The target is a bacterial protein annotated as a transposase for insertion sequence element IS21-like C-terminal domain-containing protein.

Target sequence: MRVHIDYHVEVDGHFYSVPYQLVKHQLEVRLTGQTVECFHANQRVASHLRSLHKGRHTTQTEHMPKSHREHAEWTPQRLIRWAEQTGPNTAGVIAYILGRRIHPQHGFRACLGILRLSKQHGEARLEAACQRALALGACSYKSLESILRQGLERLPLAQQNLPLLPDEHINLRGPGYYH

Starting binder: QTLAEQIYETTMRFWDVVDAGEYDEAAHRRFKRALDRAENRFYDLEEKGLMSEEQKADARSAYYYFSKLVAQEKARQ

Backbone model:
Amino acid sequence: MRVHIDYHVEVDGHFYSVPYQLVKHQLEVRLTGQTVECFHANQRVASHLRSLHKGRHTTQTEHMPKSHREHAEWTPQRLIRWAEQTGPNTAGVIAYILGRRIHPQHGFRACLGILRLSKQHGEARLEAACQRALALGACSYKSLESILRQGLERLPLAQQNLPLLPDEHINLRGPGYYH
Amino acid sequence: QTLAEQIYETTMRFWDVVDAGEYDEAAHRRFKRALDRAENRFYDLEEKGLMSEEQKADARSAYYYFSKLVAQEKARQ
């Protein structure tokens, strides 16, 4: 079994951590009824309780480098730095979403979707839409996609009374339509 | 564009396929190959000294996240 760059080996659809120094190496894996044991050069280098949960990871913290033990914290900072390439308002939206600790999958997915909008609409339009989203307190992928689709980022903020994305959970009773 | 950013872009394409209801065995093999390519690219860039320690950490985190999503989607079938 090859140790992948995330310091895990896949065994029977489940992923088990191994000491990070073993990255790129092939390990011999031995399954007992209740354990997964990994060997390198005829020495046991990892032991885990066997899991039947396919598509899941079991990670022993001592297998990770000390500098990498906080992987989840590093990813939010990297997404924010990536957003800074578009602009400070885009970075502010990403930081807002990640700082609320929205469900981890939804937080990262929303942020990546927002960053992809710059490829679809251009960085200047995304930055302007993010400025509007921050001013309105409507920092979600669906709000930003709606702003960009409707061209609302071009309107002056002090004069904005247009409705937001329909599936955004912002109260729409205050904004009105005018001809 | 960093390797982490490239992996995240592939993750977005993975979600496009899942959301469209098009994630079948062929799609799964395609994204498994995308993980393999990302790993090979990691070693190529590392060997050439083209990544900082932070860029390596970012790429590993992006790989871990994408690998988890691919495995979870296969298990749902």

All structures and binding outcomes here are computer predictions, not measurements.

## Step 1

Problem: Categorise the binder mutations E to D at position 39, D to V at 58 and Y to F at 65: together, are they affinity-enhancing, affinity-reducing or affinity-neutral?

Solution: Affinity-reducing, by prediction, so the starting binder remains the baseline, the best design so far. In helix 2, the shorter D39 still hydrogen-bonds to target H4 but loses the salt bridge to target R2. In helix 3, V58 gives up the bridge to target R78, while F65 adds contact with target W74. The lost charge pairs may outweigh that packing.

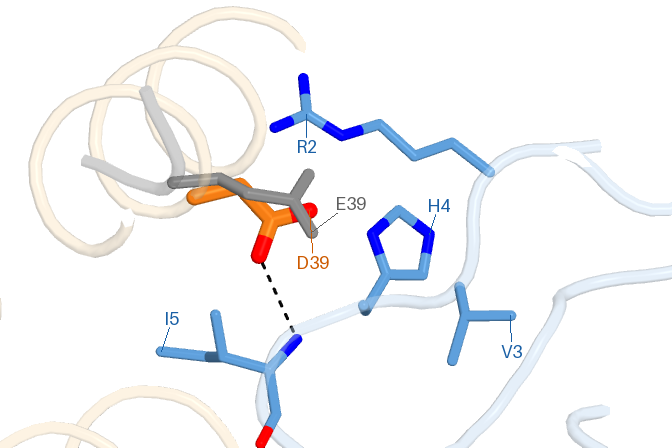
E to D at position 39 near target R2, H4 and I5, with the old side chain gray, the new orange and target residues blue. Throughout, dashed lines are the polar contacts of just the one model drawn; the text goes by what most predictions agree on, which may be fewer bonds.

## Step 2

Problem: Which direction does affinity move with W to Y at position 15, E to Q at 54 and Y to M at 63?

Solution: Downward, the model predicts. In helix 1, the smaller Y15 keeps target R109 but loses L112. In helix 3, neutral Q54 cannot salt-bridge to target R78, and M63 retains only I5 of the target H4, I5 and D6 that tyrosine covered. Any of these losses could contribute.

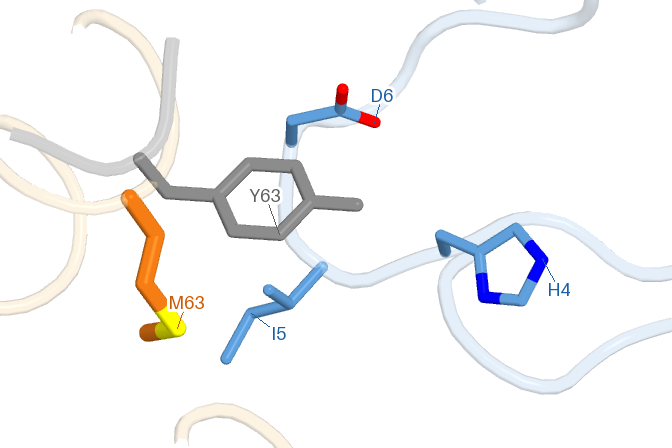
Y to M at position 63 near target H4, I5 and D6.

## Step 3

Problem: Is S to R at position 67 an upgrade over the baseline?

Solution: No, it is a predicted downgrade. Serine in helix 3 only grazes target D6 and F15, whereas arginine salt-bridges to D6 and hydrogen-bonds to the target H8 backbone. Elsewhere, binder K32 loses its bridge to target E10, and binder A57 and A71 lose contacts. An attractive local gain may carry costs across the interface.

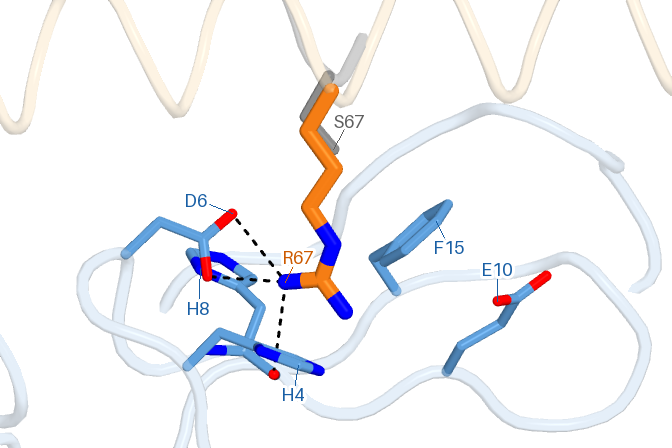
S to R at position 67 near target D6, H8 and F15.

## Step 4

Problem: What do Y to E at position 8, E to I at 54 and Y to F at 64 do to affinity?

Solution: They lower it in the prediction, and the pose shifts. E8 trades tyrosine's packing against target L79, W82 and L112 for a salt bridge to R109. I54 loses the bridge to target R78, and F64 exchanges target H57 for H68. Removing a large ring from a hydrophobic patch plausibly unseats helix 1.

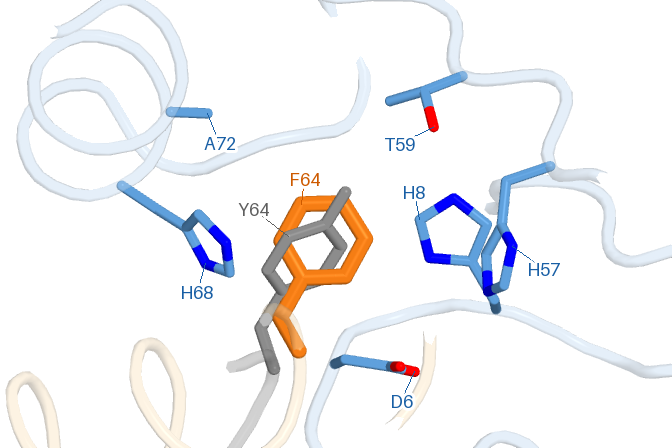
Y to F at position 64 near target D6, H8, H57 and H68.

## Step 5

Problem: Would a variant with Y to W at position 64, Y to F at 65 and A to L at 71 bind weaker or stronger than the baseline?

Solution: Weaker, the model suggests. All three helix 3 side chains gain contacts: W64 with target A72 and E73, F65 with W74, and L71 with G13. Binder Y8 and A57 lose some packing, but the contacts do not clearly explain the decline.

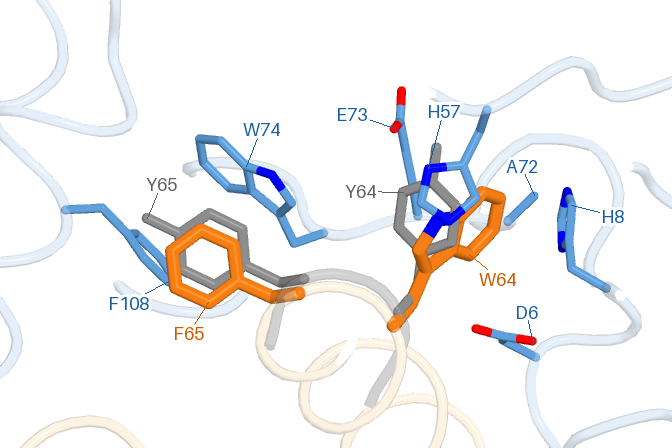
Y to W at position 64 and Y to F at 65 near target H57, E73, W74 and F108.

## Step 6

Problem: Identify the impact of L to W at position 69 on binding strength.

Solution: Predicted binding strength increases, and this variant becomes the baseline. Leucine in helix 3 has no lasting target contact, while tryptophan reaches target Q105 and F108. Its broad ring probably covers surface that leucine cannot span.

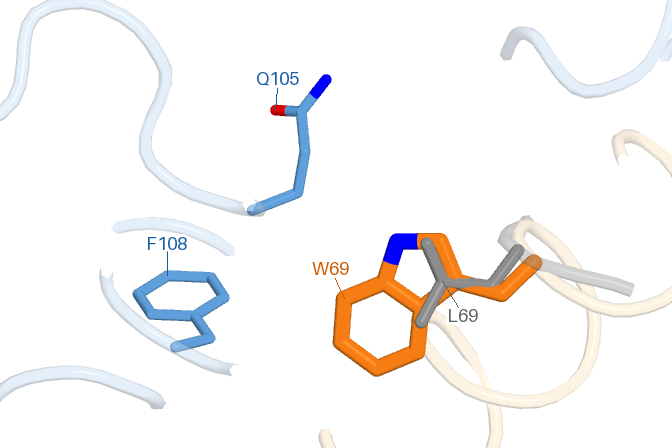
L to W at position 69 near target Q105 and F108.

## Step 7

Problem: Are E to S at position 5 and Y to K at 43 jointly affinity-enhancing, affinity-reducing or affinity-neutral?

Solution: Strongly affinity-reducing, by prediction. S5 in helix 1 still touches target W82. In helix 2, K43 keeps target K24 but loses tyrosine's contact with I5 and brings a positive charge near target R2. Repulsion is a plausible culprit, though the mutations are not separated.

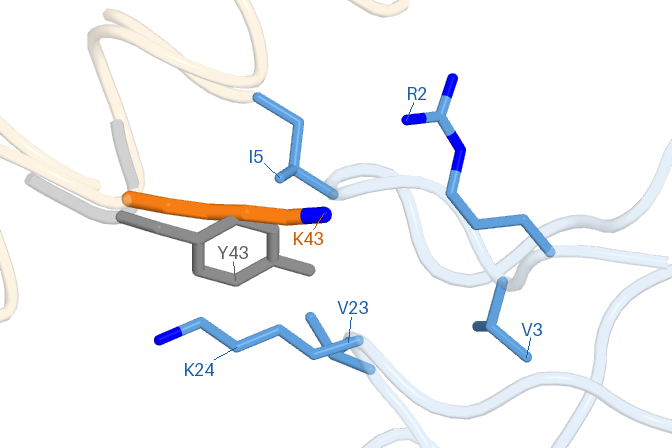
Y to K at position 43 near target R2, I5 and K24.

## Step 8

Problem: Which way does affinity move with Y to M at position 64?

Solution: Downward, as modelled. Methionine keeps target D6 and H57 but loses H71. Nearby, binder R60 lets go of target Y7, and binder S67 of target F15. The slimmer side chain may leave this stretch of helix 3 less well supported.

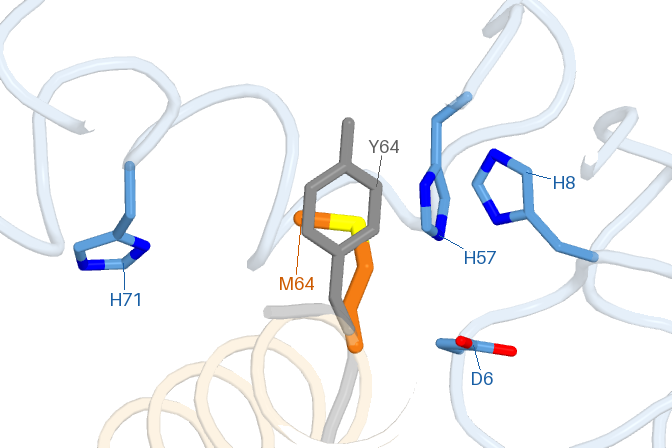
Y to M at position 64 near target D6, H57 and H71.

## Step 9

Problem: Is the combination of E to N at position 5, F to Y at 42 and Y to L at 65 an upgrade?

Solution: No, the prediction is a downgrade. N5 adds a hydrogen bond to target R78, and Y42 in helix 2 meets target I5 as phenylalanine did. L65 keeps target F108 and gains E73, but loses T75 and the hydrogen bond to the A72 backbone. Binder R60 and K68 also lose hydrogen bonds to the target backbone, which may loosen helix 3.

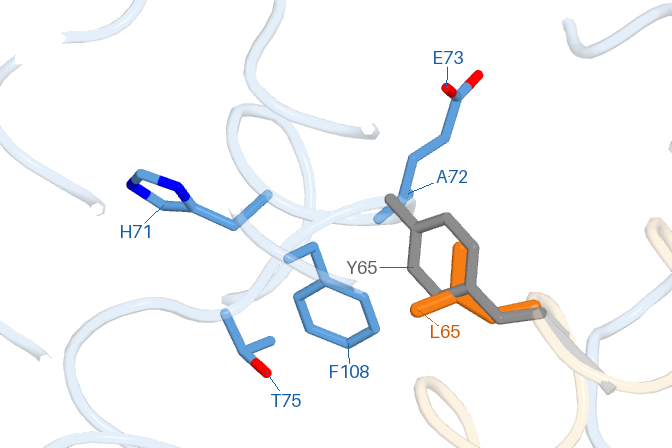
Y to L at position 65 near target A72, E73, T75 and F108.

## Step 10

Problem: What do Y to L at position 43, D to I at 58 and K to R at 68 do to affinity?

Solution: They are predicted to lower it. L43 preserves the contacts with target I5 and K24. I58 cannot keep the salt bridge to target R78, and R68 stays against target H57 without lysine's hydrogen bond to the G55 backbone. These polar losses in helix 3 are the likelier cause.

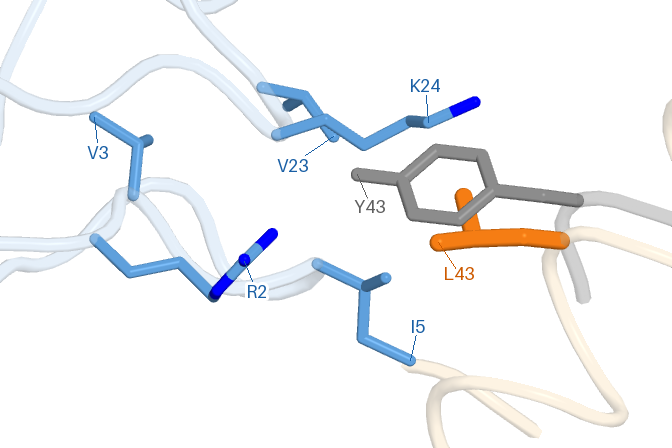
Y to L at position 43 near target I5 and K24.

## Step 11

Problem: Would Y to M at position 64 with S to R at 67 bind weaker or stronger than the baseline?

Solution: Stronger, the model suggests, and both mutations join the baseline. M64 rests against target D6 and H57, again losing H71. R67 adds a salt bridge to D6 and a hydrogen bond to the target H8 backbone. Each mutation fared worse alone, although R67 was tried before W69 was present. They lie one helical turn apart, so flexible methionine may give arginine room that tyrosine denies it.

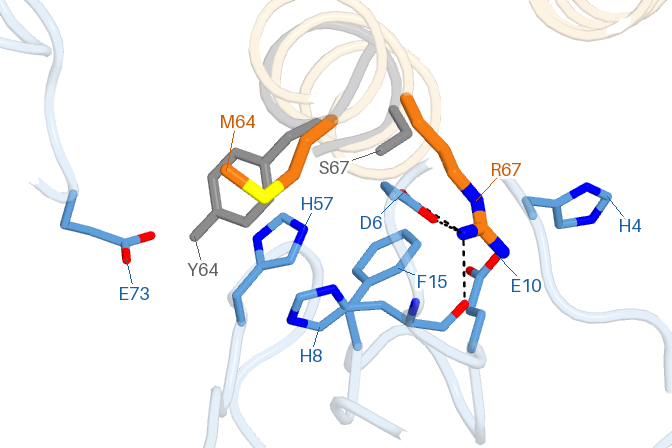
Y to M at position 64 and S to R at 67 near target D6, H8 and H57.

## Step 12

Problem: Identify the impact of E to L at position 5, R to S at 60 and R to E at 67.

Solution: Predicted binding strength falls sharply, and the pose shifts. L5 only brushes target W82 and L112. S60 keeps its hydrogen bond to the target I5 backbone but loses H68. E67 puts a negative charge beside target D6, turning attraction into repulsion, which probably contributes.

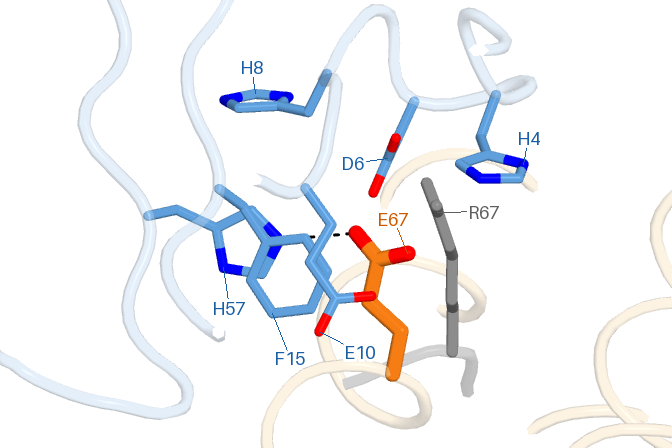
R to E at position 67 near target D6, F15 and H57.

## Step 13

Problem: Categorise M to L at position 12, Y to P at 63 and Y to R at 65 as affinity-enhancing, affinity-reducing or affinity-neutral.

Solution: Severely affinity-reducing, by prediction. The model cannot place this binder reliably, so its contacts are unknown. In the baseline, M12 meets target L112 and R116, Y63 covers H4, I5 and D6, and Y65 meets F108. Proline lacks the backbone hydrogen a helix needs and may disrupt helix 3.

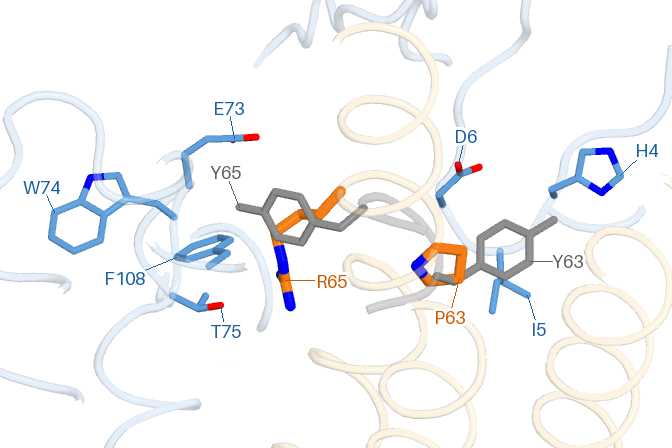
Y to P at position 63 and Y to R at 65, laid onto the earlier pose near target H4, I5, D6 and F108.

## Step 14

Problem: Where does affinity go with E to Q at position 39, A to R at 71 and A to L at 75?

Solution: It stays about level in the prediction, and the baseline stands. Q39 keeps its packing but loses the hydrogen bond to target H4. Near the end of helix 3, R71 gains a salt bridge to target E10 and L75 reaches target K54. The changes may cancel, or these outlying contacts may matter little.

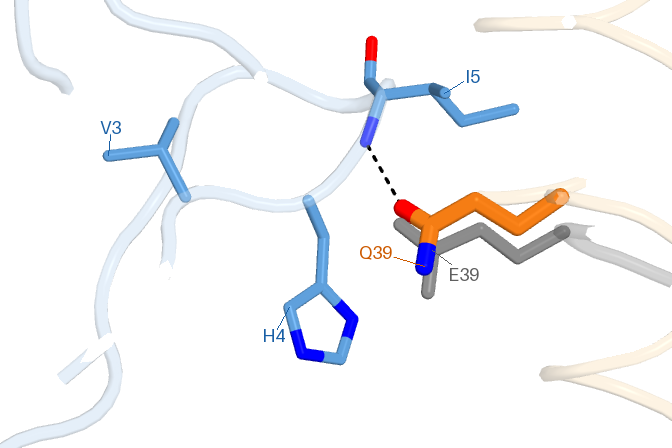
E to Q at position 39 near target H4 and I5.

## Step 15

Problem: Is E to H at position 5 with F to D at 42 an upgrade?

Solution: No, it is a large predicted downgrade. H5 loses contact with target W82. D42 hardly reaches target I5, and binder R60 loses its hydrogen bond to that residue's backbone. A short, charged side chain is probably a poor replacement for a ring against isoleucine.

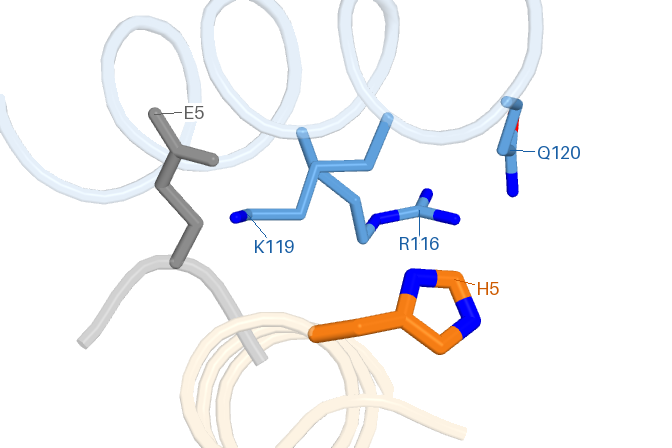
E to H at position 5, with the old binder laid onto the new pose, near target R116, K119 and Q120.

## Step 16

Problem: What do M to D at position 12, Y to N at 65 and F to L at 66 do to affinity?

Solution: They raise predicted affinity, and all three enter the baseline. The pose shifts. D12 leaves target L112 and R116 to lie against H106 and hydrogen-bond to the G107 backbone. N65 swaps target F108 for a hydrogen bond to E73, while position 66 stays off the interface. Binder Y8 moves from target W82 to W74 and Q105, and binder E5 salt-bridges to R116. The gain may come from this reseating of helix 1 as a whole.

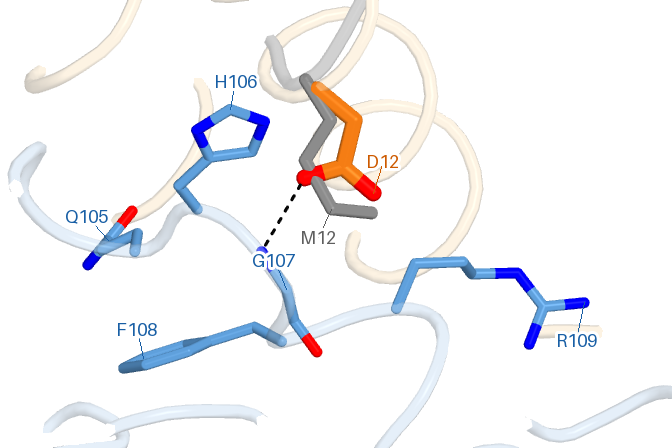
M to D at position 12, with the old binder laid onto the new pose, near target H106, G107 and R109.

## Step 17

Problem: Would E to S at position 5, Y to L at 43 and E to D at 53 make binding weaker or stronger?

Solution: Stronger, by prediction, so all three are kept. S5 replaces the salt bridge to target R116 with a hydrogen bond. L43 keeps target I5 and K24 but loses V23. D53 in helix 3 still touches target S67 but no longer hydrogen-bonds to it. These contacts do not explain the gain. S5 and L43 each appeared in a losing combination earlier, so the accompanying mutations or the new pose may matter.

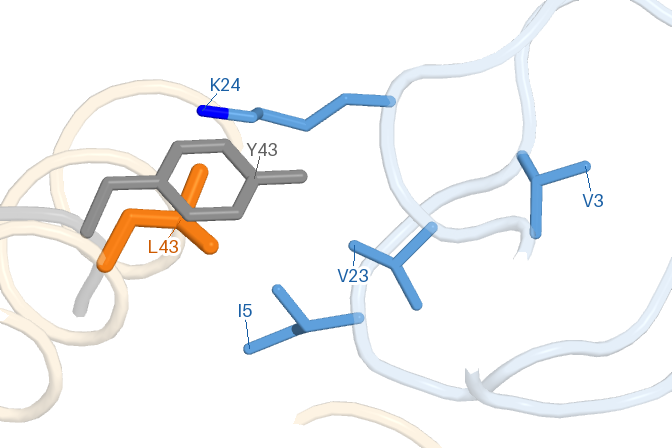
Y to L at position 43 near target I5, V23 and K24.

## What this target wants

The best design comes from step 17, with a confidently modelled interface and far better predicted binding than the start.

Final binder: QTLASQIYETTDRFWDVVDAGEYDEAAHRRFKRALDRAENRFLDLEEKGLMSDEQKADARSAYMNLRKWVAQEKARQ

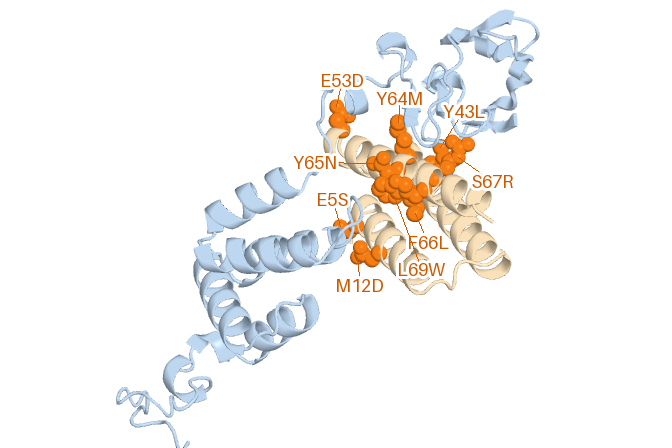
The final complex, with the target pale blue, the binder pale orange and side chains that differ from the start as orange spheres.

The predictions favor hydrophobic side chains around target I5, supplied by binder F42, L43 and Y63, with E39 reaching target R2 and H4 and R60 bonding to the I5 backbone. At target D6, they favor arginine at binder position 67, paired with methionine at 64.

Around the target loop from H103 to G107 and neighbouring F108, they favor large rings at binder positions 8, 15 and 69. In the final pose, short polar side chains add hydrogen bonds: binder D12, D16 and D19 to that loop, and N65 to target E73.

The poorest predictions come from variants with like charges facing target R2 or D6, aspartate against target I5, or proline within helix 3. Each arrives with other mutations, so these are cautions rather than isolated causes. Extra contacts alone do not ensure better predicted binding, and a mutation's value can depend on its neighbours.